Editing a nanobody against a DUF1652 domain-containing protein

The surface this nanobody covers is a largely nonpolar helix face, interrupted by an aspartate, and the edge of a nearby strand. It belongs to a DUF1652 domain-containing protein from Pseudomonadaceae. All structures and binding outcomes here are computed, not measured.

Target sequence: MKRFRQPEAFALVQQYYEPLVFNARMDSPTTVRVMLLDEATGESLLLTGLPCRISLSRAEIAGLIAAIDADAAALRPGLLNKLKRSQRLG

Starting nanobody: DVQLVESGGGLVNPGGSLRLSCAASGRTSDILVMGWFRQAPGKEREFVVAILVGGGTEDAVSLEGRFTISRDNAKNTVYLQINSLRPEDTAVYYCASVTNRRVIVPSRRSNYNYWGQGTLVTVSS

Co-folded model of the target and the binder:
């Protein structure tokens, strides 16, 4: 099972959050701080303390995305609607 | 239909540490945020720290990072770690939860619809 070091893992997560700016860095040995920024409006969301290991499998990357989605939906429900992946193709 | 029970309060010396627990029961799958508030004598209840359903956290900036929340999902329990205790931390500490709300501000007391009975922390002066 392939594991991704954090720069690679976070690059994959960033693609999932386009067109929002995604930024992340560890805030403890087992947690990460994440920022999502809508550059067009200046709206931002900062999430801290999300469980995250220093290397991640694909399942762990999916889990991190799910955790970010759940917290963003609770705090900023409209922010996720701006994602490219939130649009449905006809 | 969420019940919250705090424990772990007591008398401590300045500079010490204390860990509070909040056990949740009932419809715990409905919980979107768990938070800690405190109320010092003669003061209004104020936000301390919260943990969101996805695991993100938010703390009150004025508390300088001395208060840390963590969660044990298997036990439906959140913890408040209080470090470098000061006499001004003397207060009743309340656990609270948010369920079934469209937009949540974790620091806003009015967003929380279930509350524990509180646990007293006294820091000797």
């Amino acid at each position: 099972m392939k594991r991704f070091r954090q720069p690679e893992a976070f690059a994959l997560v960033q693609q999932y959050y386009e067109p929002l700016v995604f930024n992340a860095r560890m805030d403890s040995p087992t947690t990460v701080r994440v920022m999502l920024l809508d550059e067009a409006t200046g709206e931002s969301l900062l999430l801290t303390g999300l469980p995250c290991r220093i290397s991640l499998s694909r399942a762990e990357i999916a889990g991190l995305i799910a955790a970010i989605d759940a917290d963003a939906a609770a705090l900023r429900p409209g922010l996720l609607n701006k994602l490219k992946r939130s649009q449905r193709l006809g | 239909d969420v019940q919250l029970v705090e424990s772990g309060g007591g008398l401590v010396n300045p500079g010490g540490s204390l860990r509070l627990s909040c056990a949740a029961s009932g419809r715990t799958s409905d919980i979107l945020v768990m938070g800690w508030f405190r109320q010092a004598p003669g003061k209004e209840r104020e936000f301390v720290v919260a943990i969101l359903v996805g695991g993100g956290t938010e703390d009150a900036v004025s508390l300088e990072g001395r208060f840390t929340i963590s969660r044990d999902n298997a036990k439906n329990t959140v913890y408040l770690q209080i470090n470098s205790l000061r006499p001004e931390d003397t207060a009743v500490y309340y656990c609270a939860s948010v369920t079934n709300r469209r937009v949540i501000v974790p620091s806003r007391r009015s967003n929380y619809n279930y509350w524990g009975q509180g646990t007293l922390v006294t820091v000797s002066s």

Residues are numbered sequentially along each chain, not by an antibody scheme. The binder's CDR2 loop (positions 52 to 57 here) meets target A70, D71 and L75 on the helix and T48 on the strand, while CDR3 (102 to 106) rests on A74 and L75. Each round edits the binder and compares the result with the reference, the best design so far.

When R102->V is introduced into the starting design, predicted binding declines sharply. The arginine only grazes target A74 and P77, yet the valine variant has no reliable placement. Such slight contacts do not explain the loss, and the edit is dropped.

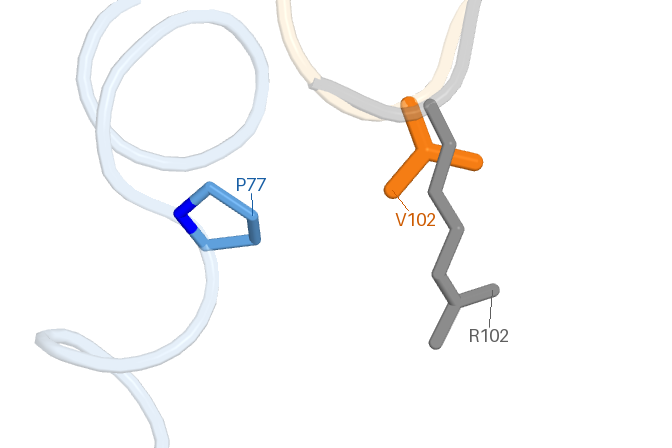
R102->V near target P77, with the old side chain gray, the new one orange and target residues blue. Throughout, dashed lines are the polar contacts of just the one model drawn; the text counts only contacts that most of the models share.

The predicted affinity of the P106->L variant comes out far behind the reference. Proline lies against target L75, whereas with leucine no convincing complex forms. Both are nonpolar, so proline's compact shape or its restraint of the backbone probably matters.

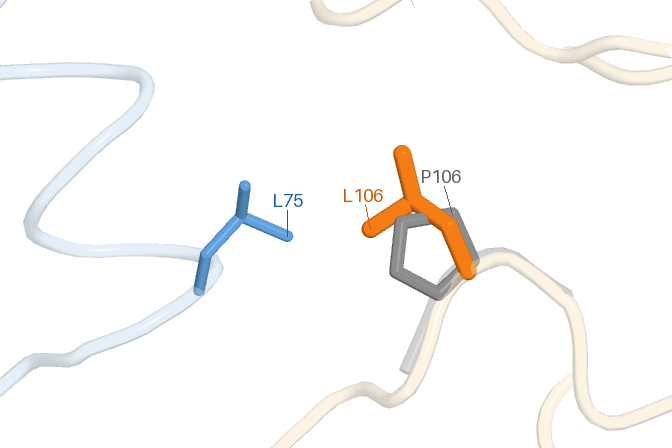
P106->L beside target L75, with the variant laid onto the earlier pose.

With I104->W applied, binding is expected to be greatly reduced. Isoleucine sits against target A74, but the tryptophan variant cannot be placed with confidence. Its large ring system may not fit so close to the helix.

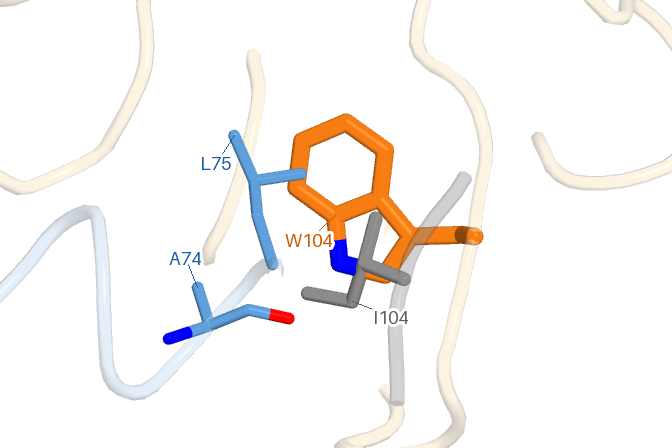
I104->W with target A74 and L75.

When P106->G enters the reference, modelled binding falls steeply. Glycine has no side chain to cover target L75, and the pose becomes uncertain. Since larger and smaller replacements both fare badly, proline may supply a close fit and a stiff loop together.

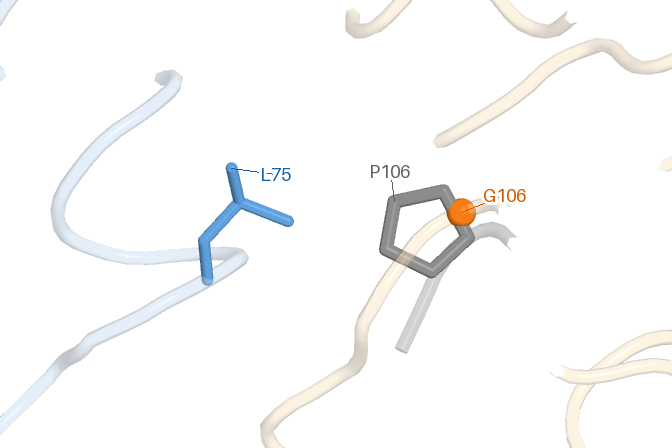
P106->G beside target L75, overlaid on the earlier pose.

The computed affinity of the T57->R variant comes out ahead, and it becomes the reference. The main chain at 57 keeps its hydrogen bonds to target T48. Threonine's side chain also bonds to the T48 backbone, while arginine's reaches that of G49. The longer donor plausibly meets this strand edge at a better angle.

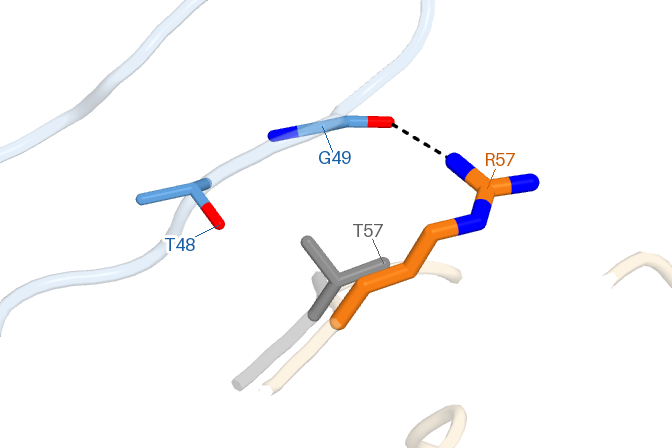
T57->R with target T48 and G49.

With I104->V applied, predicted binding is enhanced, and the edit carries forward. In the reference, isoleucine touches target A74 and L75 and shares a main-chain hydrogen bond with A74. Valine keeps both kinds of contact with A74 but leaves L75. Together with the tryptophan result, this suggests a tight space that suits a smaller side chain.

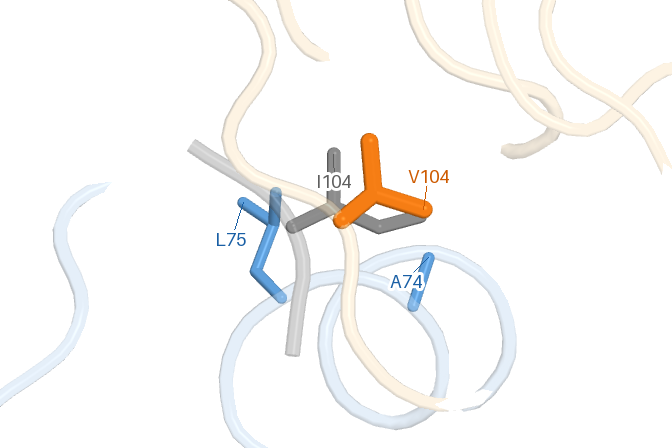
I104->V with target A74 and L75.

When G55->R is introduced, computed binding declines heavily. Glycine lies lightly against target T48, G49, L50 and D71, between strand and helix. The arginine variant binds in another pose, its backbone hydrogen bonding to target R25. The original site probably lacks room for so long a side chain.

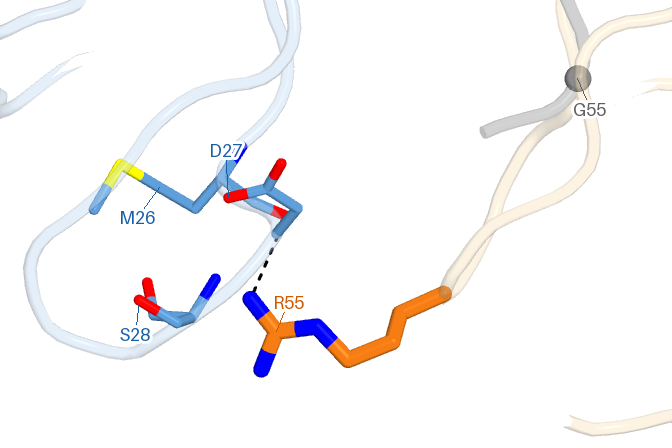
G55->R with target M26, D27 and S28, the old binder laid onto the new pose.

The V103->G variant comes out ahead in predicted affinity and becomes the reference. Valine leans on target P77, whereas glycine makes a backbone-to-backbone hydrogen bond with A74. Nearby, binder R102 now rests on P77, and V104 loses its packing against A74. Removing a branched side chain may let this stretch of CDR3 settle more comfortably.

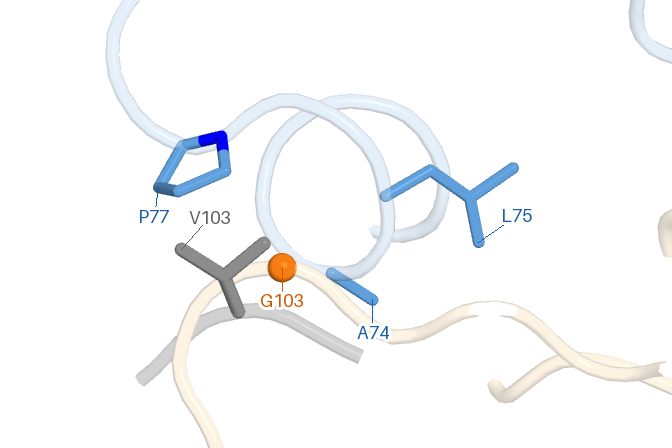
V103->G with target A74, L75 and P77.

With R102->G applied, binding is predicted to be roughly maintained, so the reference stands. Arginine's packing on target P77 gives way to a faint touch on A74 and P77, and so appears dispensable. Valine's earlier loss may reflect its branching near the backbone, although it was tried in a different version of the loop.

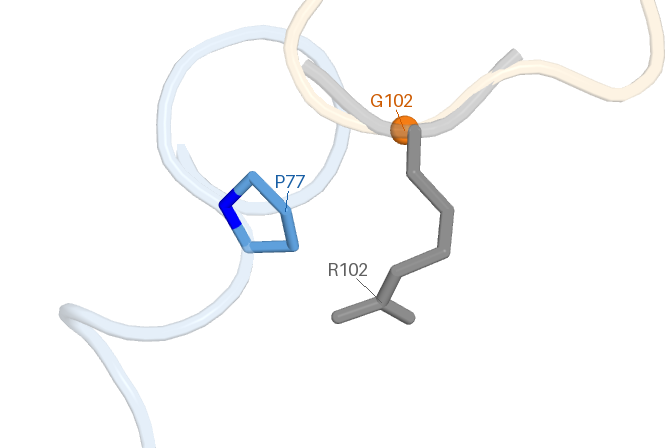
R102->G near target P77.

When R57->L enters the reference, predicted binding drops severely. The hydrogen bonds to target T48 and G49 disappear, the binder changes pose, and leucine finds no lasting contact. Unlike threonine and arginine, leucine has no side-chain donor, which may be what secures the main chain against the strand.

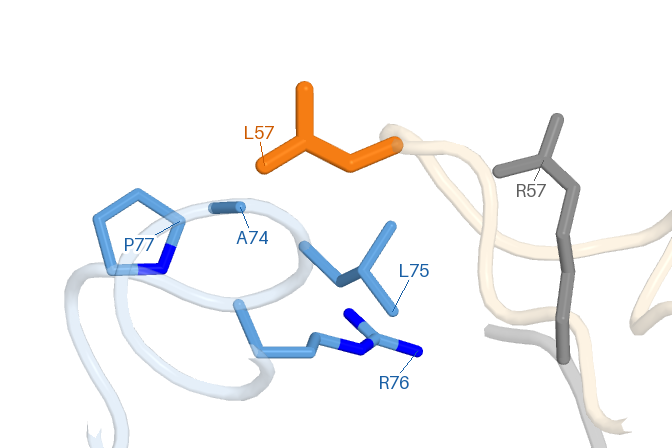
R57->L with target A74, L75, R76 and P77, the old binder laid onto the new pose.

The modelled affinity of the G54->E variant comes out far behind. Glycine's backbone hydrogen bonds to target D71, and with glutamate no dependable pose emerges. The edit adds bulk and a negative charge beside an aspartate, and either could be responsible.

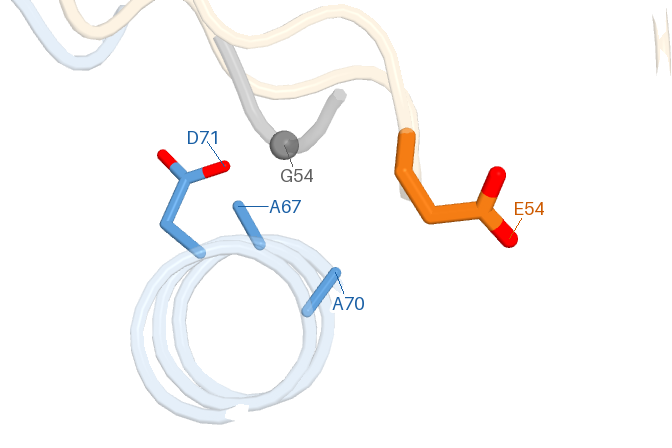
G54->E with target A67, A70 and D71, overlaid on the earlier pose.

With G103->R applied, computed binding stays about level, and glycine is retained. Arginine gives up the main-chain bond to target A74, packs against P77 and brings its positive charge near target R76. These changes may offset each other. Glycine is thus not essential, and valine's drawback may be branching more than size.

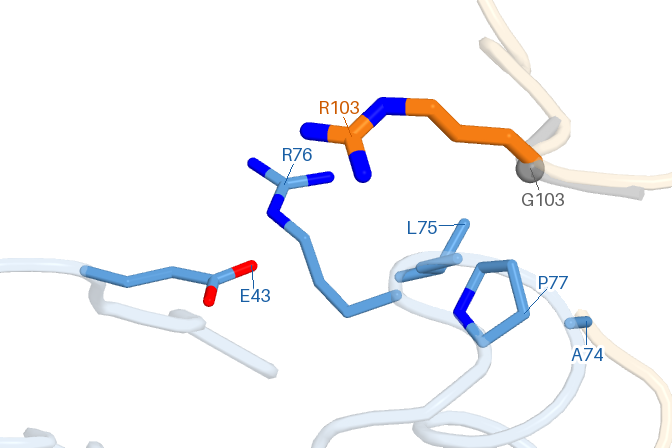
G103->R with target E43, A74, L75, R76 and P77.

When G56->W is introduced, predicted binding declines sharply. This glycine also offers a backbone hydrogen bond to target D71, and the tryptophan variant has no trustworthy placement. A bulky ring could keep the loop from approaching the aspartate.

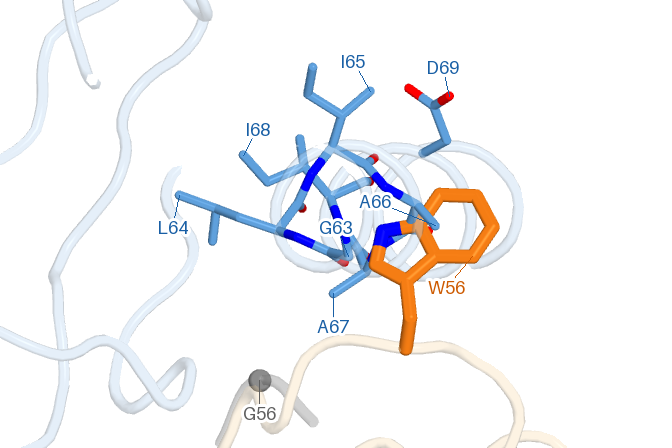
G56->W with target G63 through D69, overlaid on the earlier pose.

In predicted affinity, the L52->E variant trails the reference by a wide margin. Leucine lies against target D71 and L75, while glutamate leaves the pose unresolved. It likely both repels D71 and makes a poor partner for nonpolar L75.

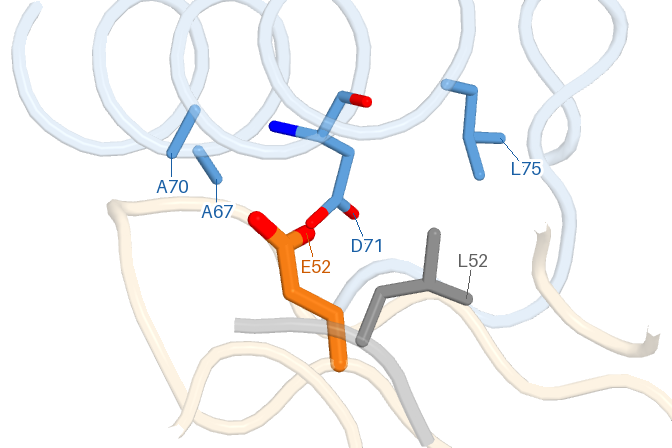
L52->E with target A67, A70, D71 and L75, overlaid on the earlier pose.

With V104->T applied, binding is expected to be reduced, and valine stays. Both residues make the same main-chain bond to target A74, so the contacts do not explain the difference. Threonine swaps a methyl for a hydroxyl, which may be unfavorable beside this nonpolar patch.

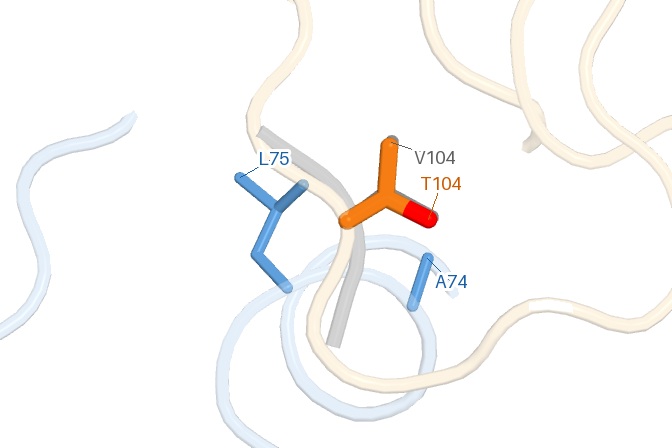
V104->T with target A74 and L75.

When G56->N enters the reference, modelled binding falls steeply. Where glycine's backbone bonds to target D71, asparagine yields no credible complex. Since a modest polar residue fares badly just as tryptophan does, the position probably needs glycine's minimal size or its unusual backbone angles.

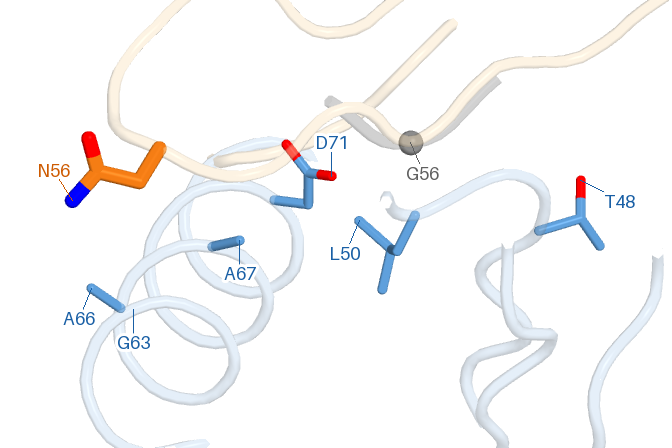
G56->N with target T48, L50, G63, A66, A67 and D71, overlaid on the earlier pose.

The best design overall carries T57->R, I104->V and V103->G. It has a confidently modelled interface and is predicted to bind far better than the start.

Final nanobody: DVQLVESGGGLVNPGGSLRLSCAASGRTSDILVMGWFRQAPGKEREFVVAILVGGGREDAVSLEGRFTISRDNAKNTVYLQINSLRPEDTAVYYCASVTNRRGVVPSRRSNYNYWGQGTLVTVSS

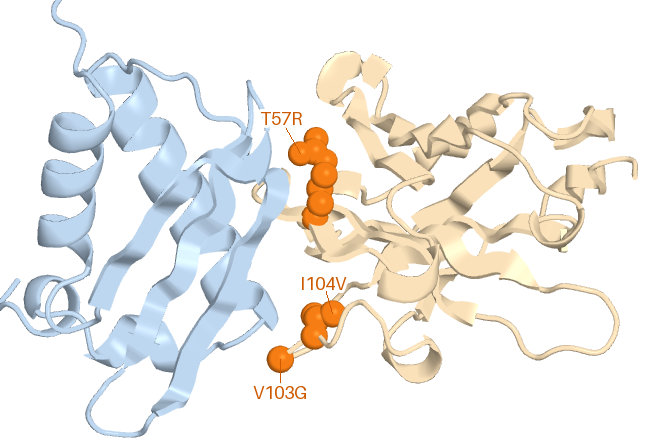
The final complex, with the target pale blue, the binder pale orange and side chains that differ from the start as orange spheres.

The predictions favor a binder that brings its backbone close to this target. In CDR2, the main chain of V53, G54 and G56 hydrogen bonds to target D71, and glycine is preferred to every replacement tried at 54, 55 and 56. Nonpolar L52 covers target D71 and L75, and V53 covers A70. Position 57 pairs with target T48 and does best with a hydrogen-bond donor, especially arginine reaching G49.

In CDR3, the predictions favor small, nonpolar valine at 104, its backbone bonded to target A74, and proline at 106 against L75. Positions 102 and 103, near target P77, each accept glycine or arginine. The features to avoid are valine at those two positions, bulk in the glycine run, negative charge near D71, leucine at 57, and a large or polar side chain at 104.